Side-chain replacements in a nanobody against a DUF262 domain-containing protein

The target was a DUF262 domain-containing protein from Cytophagales, or possibly one domain of it: MLRFYLLADEAPNPQPTALERLPPAGELTEDSFAQLQHQRLVEGRLDYHTGFRWSSSAVQAKLQLLLQQFPQVRPATDPGATAEQQLLLILLNASAQHTGVFALAG

The starting binder was a nanobody (VHH): QVQLVESGGGMVQPGGSLRLSCAASGFTFRDAAMSWVRRAPGKGPEWVSDIIGVVDYTYYADSVKGRFTISRDNAKNTLYLQMNSLKPEDTALYYCVKLDVGGIGVSYSWGQGTQVTVSS

Predicted complex (target, then binder):
């Protein structure tokens, strides 16, 4: 699972042992991550295994792009949830707090 | 504590208009993802409109598009649904709904609902 955490834009990248103290934002499977790259909602240059972050402005831009592509989508996390439903929850959680996110595969 | 209190429902003839209000507290209103959801007799919930404040996004179900308008007043922490050209099939209990944030699961906060009855 690729795990997402809320992270303020000015905060340094967390050490792996500090992640439990960050507010969670959601998760993606490796297959969902790859599908979102194909759909151009996740940058193709990003690697599932090495970790990355999105700024608060990038979160807002991706949220807008996702909703343009999938106007009826609702967030979901059950086993039948689509990649865009999983990503939507992550982006909504971060947007509501005006934060970015940090992502690391566990 | 999240509180959502709907008002403005009532009885109206077909072709009439109503404006629903939802007074909100206990969260940062201007950034929230909020919805109007209706439950007609004998039917499951229908998501009729959404607003996501942080990205200025609105959505409407096809059944209400062109007739209903979602809006908000951030100074009053109030969400609105303007309903025009009302039809008998719009008869339902209308709920103000807010997506809860801060978890990996999906959770919503619901108001108590306000009844809209469209009848001749």

The site combined a helical surface, including target Leu63, Leu67, Leu89, Leu92 and Asn93, with a loop from Pro71 to Thr77 and a patch around Pro24. The binder's CDR2 loop lay against Leu63, Leu67 and Pro71, and its Asp50 formed a salt bridge with target Arg74. CDR3 covered Pro24, Pro75, Leu89 and Leu92, and the backbone of its Gly102 and Gly103 hydrogen-bonded to target Asn93. Numbering is sequential along each chain and follows no antibody scheme.

Nothing was measured in a laboratory; both the structures and the effect of each replacement were computed. Each candidate was made from the best design so far, called the parent, and compared with it.

The first candidate, V54H in CDR2, was predicted to bind far worse. Valine had rested against target Gln60 and Ser95. Histidine hydrogen-bonded to both, but neither it nor binder Val55 fitted closely against Gln60. The new bonds may not have repaid the cost of accommodating a larger, polar ring.

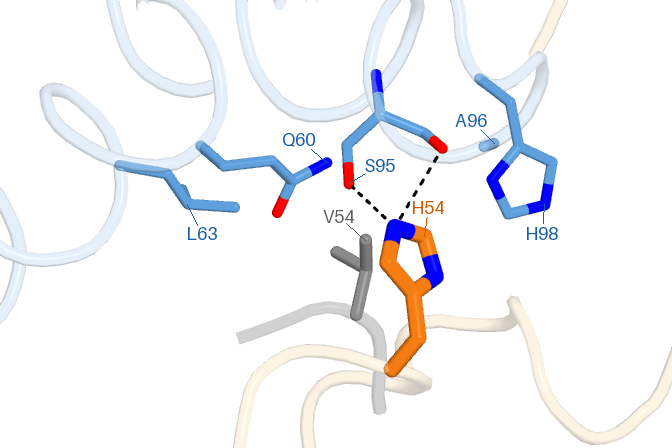
V54H near target Gln60, Leu63 and Ser95, with the old side chain in gray, the new one in orange and target residues in blue. Only one of the repeated predictions is pictured each time, with dashes for its possible hydrogen bonds; the text follows the consensus of the predictions, so the two can differ.

V106L in CDR3 was predicted to weaken binding. Valine had nestled among target Pro75, Ala76 and Leu89, whereas leucine retained only Pro75, and binder Val55 again lost target Gln60. Since both side chains are hydrophobic, shape was the likely difficulty.

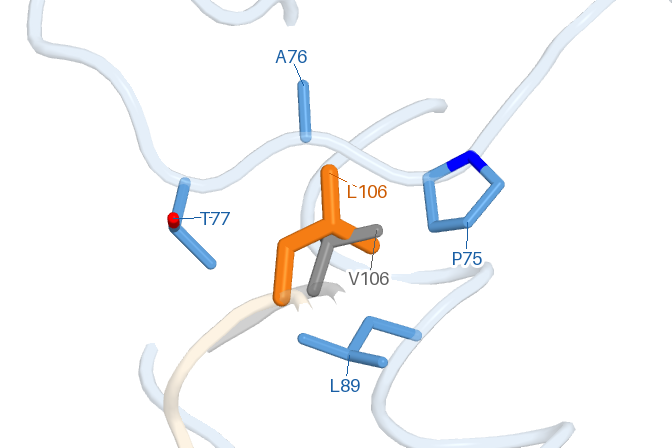
V106L beside target Pro75, Ala76 and Leu89.

Y59N in CDR2 outperformed the parent in silico and was carried forward. Tyrosine had leaned on target Pro71 and Gln72 and hydrogen-bonded to the latter. Asparagine only grazed Gln72 and Arg74, but the backbone of binder Tyr60 gained a hydrogen bond to Gln72. The smaller residue perhaps let the main chain settle against the target loop. Binder Asp31 and Val55 lost their packing with target His98 and Gln60, respectively, suggesting that those contacts were dispensable.

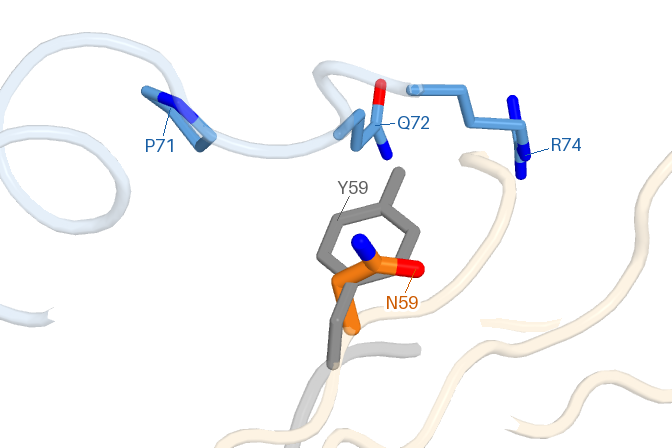
Y59N beside target Pro71, Gln72 and Arg74.

N59S left predicted binding about the same, and asparagine was retained. Serine exchanged faint contacts with target Gln72 and Arg74 for an equally faint one with Pro71, while binder Asp31 settled back against target His98. Either small polar side chain appeared acceptable here.

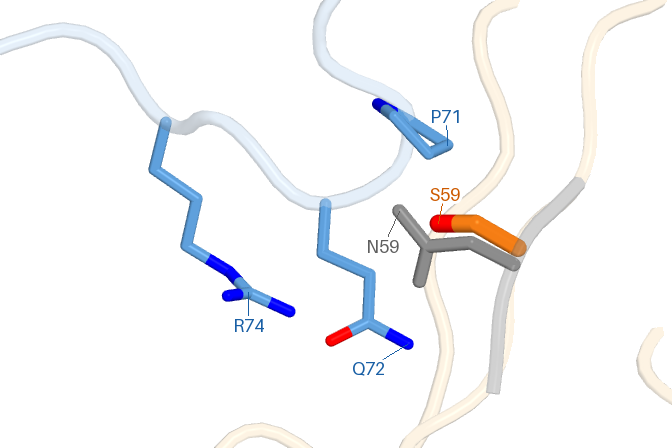
N59S with target Pro71, Gln72 and Arg74.

With Y108E in CDR3, the nanobody was expected to be a far weaker binder. Tyrosine had merely brushed target Arg74 and Pro75, and the glutamate variant could not be placed reliably, so the contacts did not explain the loss. The ring may have supported the conformation of CDR3.

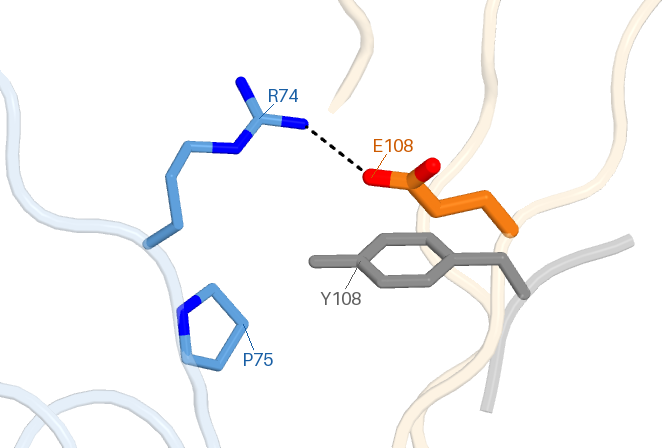
Y108E near target Arg74 and Pro75.

Y57M/V101Y, spanning CDR2 and CDR3, underperformed by a wide margin in silico. Methionine kept the contact with target Leu67 and added Gln68, while the new tyrosine kept Ala96 and exchanged Asn93 for Leu92. Binder Asn59 gained target Pro71, but binder Ile52 lost Leu92. The bulky Tyr101 may have displaced Ile52, although neither replacement was tested alone.

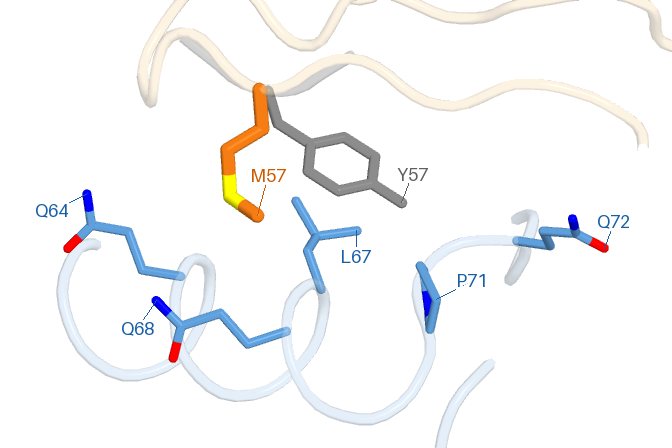
Y57M near target Leu67, Gln68 and Pro71.

G102S/G103H in CDR3 was predicted to weaken binding greatly. Serine preserved its backbone hydrogen bond to target Asn93, but histidine lost its own and only skimmed Asn93 and the stretch from Pro23 to Ala25. Binder Leu99, Val101 and Ile104 also parted from target Leu92, Ala96 and Pro24, respectively. Such widespread losses suggested that the pair had altered the course of the loop.

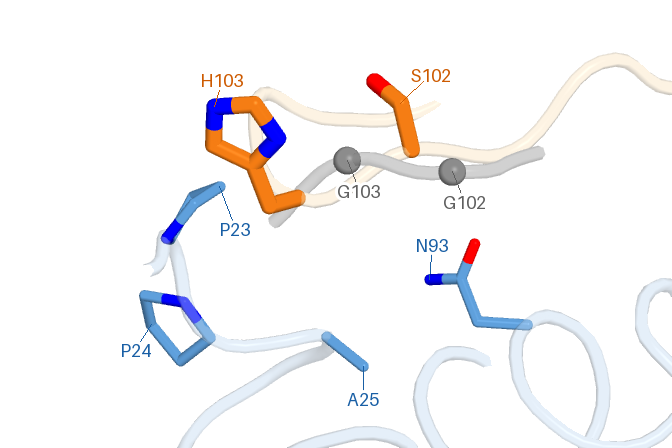
G102S/G103H near target Pro23, Pro24, Ala25 and Asn93.

The I104H candidate was predicted to bind worse. In CDR3, isoleucine had covered target Pro24 and Gly26. Histidine shifted to Pro23, and binder Gly103 lost its backbone bond to target Asn93. A polar ring probably suited this proline and glycine surface less well than a branched hydrocarbon.

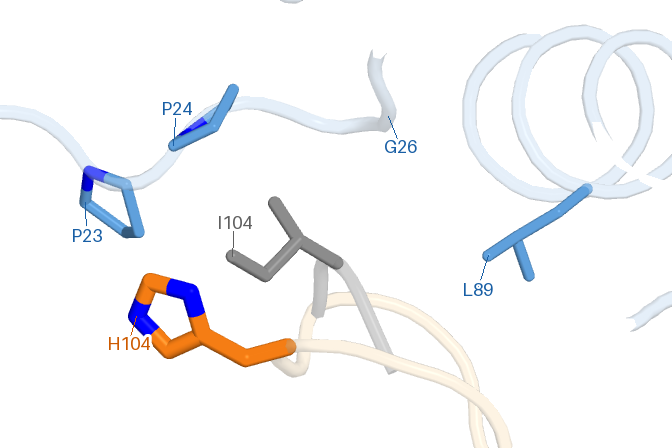
I104H beside target Pro23, Pro24 and Gly26.

R30E in CDR1 made no appreciable difference in silico and was not kept. Neither arginine nor glutamate held a lasting contact with the target, although neighboring binder Asp31 regained its packing with target His98. The charge reversal was presumably tolerated because it lay outside the interface.

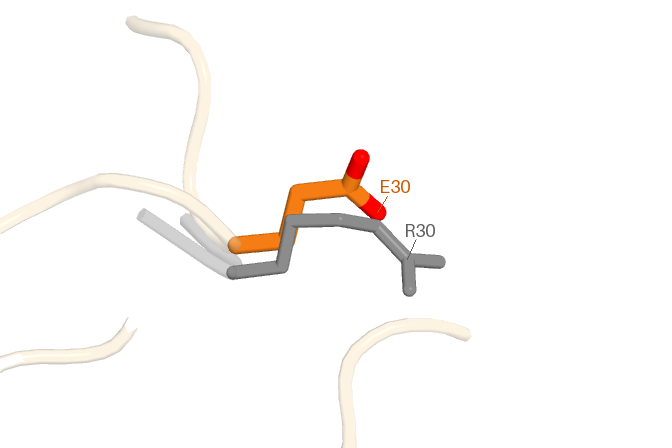
R30E, with no target residue close enough to be drawn.

V54L/I104W was predicted to bind about as well as the parent, which was retained. Leucine added target Gln60 to valine's contact with Ser95. Tryptophan kept target Pro24 and Gly26 and extended to Arg3, Tyr5 and Glu27, and binder Asp31 again lay against target His98. The broader footprint brought no net benefit, though opposing effects of the two replacements could not be excluded.

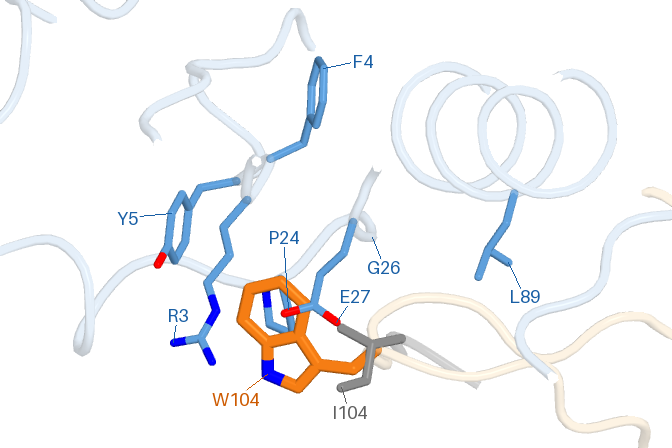
I104W among target Arg3, Tyr5, Pro24, Gly26 and Glu27.

A much weaker binder was expected from I52L/V54F in CDR2. Isoleucine had bridged target Leu67 and Leu92, but leucine reached only Leu92. Phenylalanine kept target Ser95 and added Gln60, and binder Asp31 recovered its fit against target His98. The broken hydrophobic bridge, the large ring at position 54, or both could have been responsible.

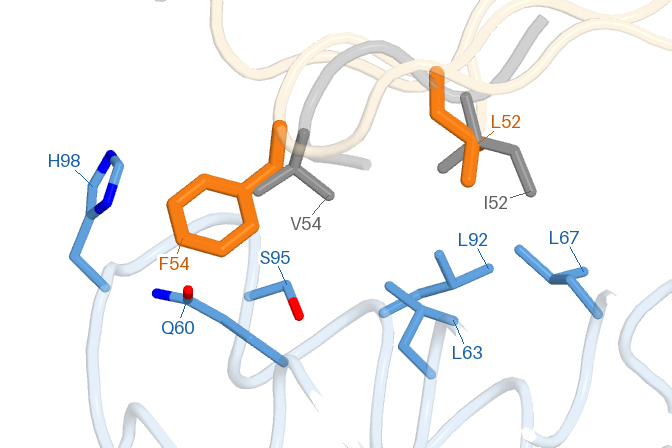
I52L/V54F near target Gln60, Leu67, Leu92 and Ser95.

V106P was predicted to bind far worse. Proline remained against target Pro75 and Ala76 but traded Leu89 for Thr77. Leucine at this position had also lost Leu89, which pointed to that contact as valuable. Proline additionally restricts the backbone and removes its amide hydrogen, possibly explaining the heavier penalty.

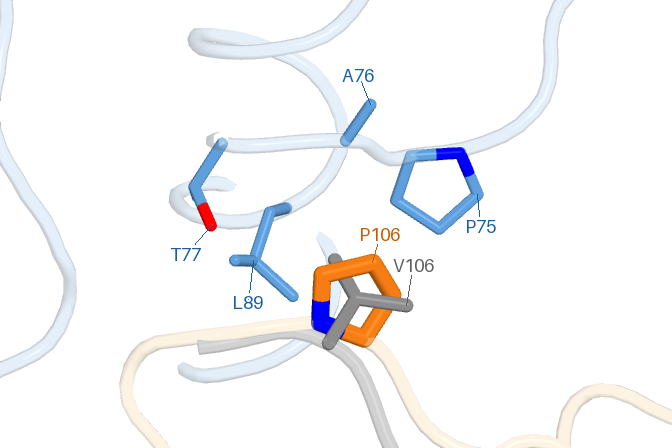
V106P beside target Pro75, Ala76, Thr77 and Leu89.

G102N underperformed in silico. The backbone hydrogen bond to target Asn93 gave way to a glancing contact, and binder Leu99 and Val101 lost target Leu92 and Ala96. The same hydrophobic contacts had disappeared with G102S/G103H, suggesting that Gly102 allowed a turn or close approach that a side chain hindered.

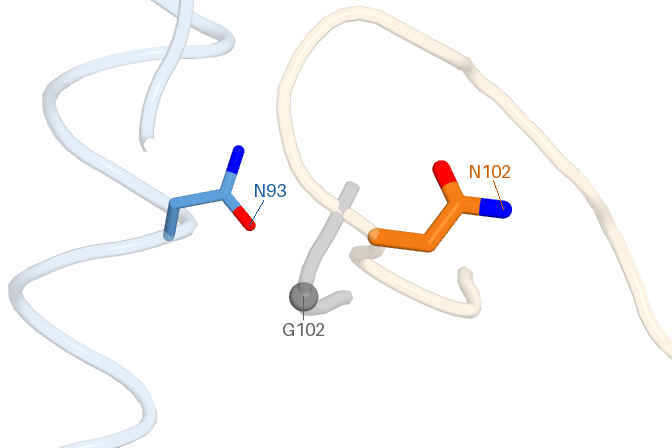
G102N next to target Asn93.

Y57F/G103K was predicted to strengthen binding and became the parent. Phenylalanine, lacking tyrosine's hydroxyl, kept target Leu67 and added Pro71, both suitable partners for a nonpolar ring. Lysine preserved the backbone bond to target Asn93, so glycine was not required at position 103. The gain could not be assigned to either replacement alone.

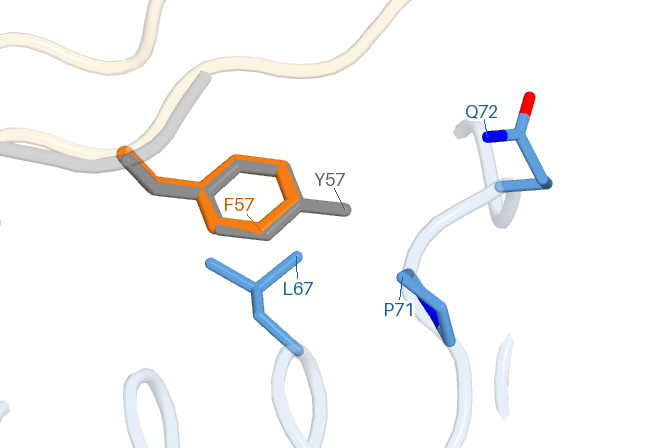
Y57F beside target Leu67, Pro71 and Gln72.

With I104M, the nanobody was expected to be a weaker binder. Methionine held target Pro24 but lost Gly26. Histidine had lost Gly26 too, whereas tryptophan had retained it in a neutral pair, so covering both residues seemed to matter more than hydrophobicity alone.

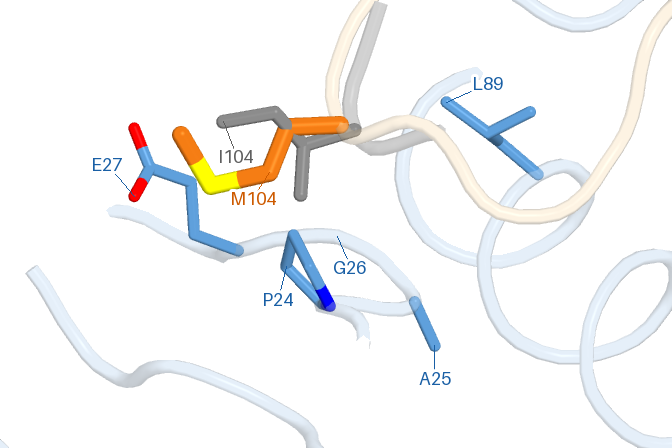
I104M near target Pro24, Ala25 and Gly26.

V54H, made on the current parent, was again predicted to weaken binding severely. Valine had lain against target Ser95, and this time no dependable arrangement emerged for histidine. Contacts therefore offered no explanation, but the same outcome in two backgrounds argued that histidine itself was poorly suited here.

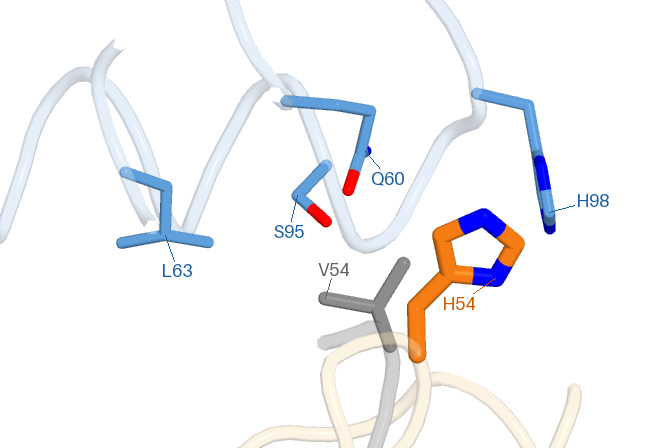
V54H with target Gln60, Leu63, Ser95 and His98.

G105T in CDR3 was predicted to bind better and was kept. Threonine, like glycine, made only marginal contact with target Thr77 and Leu89, leaving the gain unexplained by contacts. Its branched side chain may have reduced the loop's flexibility and favored the bound shape.

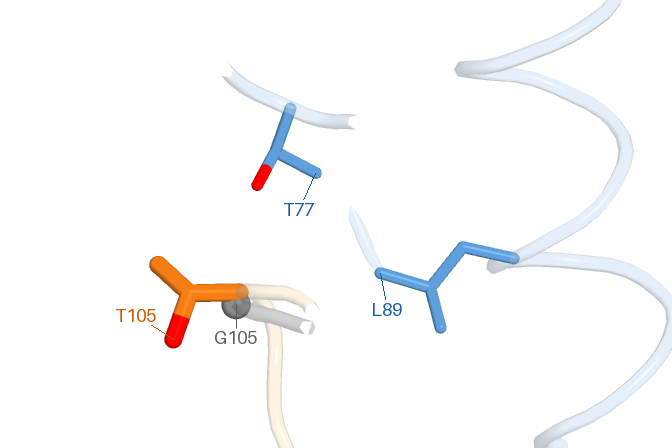
G105T near target Thr77 and Leu89.

The best design overall carried Y57F/Y59N/G103K/G105T and was predicted to bind far better than the starting nanobody, with a confidently modelled interface: QVQLVESGGGMVQPGGSLRLSCAASGFTFRDAAMSWVRRAPGKGPEWVSDIIGVVDFTNYADSVKGRFTISRDNAKNTLYLQMNSLKPEDTALYYCVKLDVGKITVSYSWGQGTQVTVSS

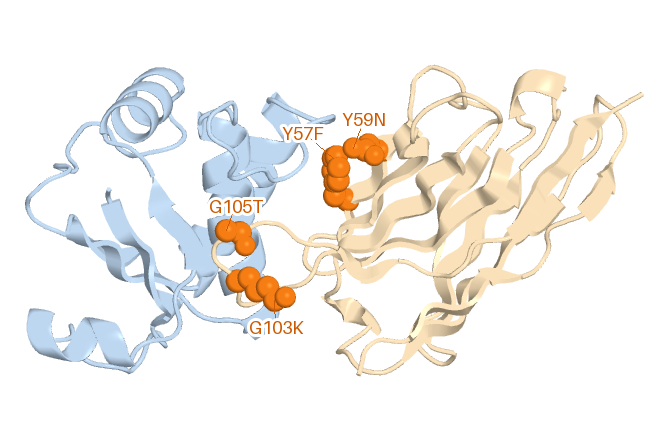
The final complex, with the target in pale blue, the binder in pale orange and side chains that differ from the start as orange spheres.

The predictions favored closely fitted hydrophobic side chains: binder Ile52 between target Leu67 and Leu92, Phe57 against Leu67 and Pro71, Ile104 across Pro24 and Gly26, and Val106 among Pro75, Ala76 and Leu89. Binder Leu99 and Val101 extended this surface over target Leu92 and Ala96. Binder Trp47 and Asp50 held target Arg74, although neither was varied. Much of the polar recognition came from the binder's backbone, which in the final model bonded to target Gln72 from Tyr60, to Asn93 from Gly102 and Lys103, and to Thr77 from Val106.

Around these contacts, the predictions preferred a small polar residue at binder position 59, a modest aliphatic one at 54, glycine at 102, threonine at 105 and tyrosine over glutamate at 108. They disfavored histidine at 54 or 104, and replacements that pulled the binder away from target Gly26, Leu89 or Leu92. Additional contacts alone were a poor guide to predicted binding, since the favored candidates were those that also preserved the hydrophobic fit and the backbone bonds to target Asn93.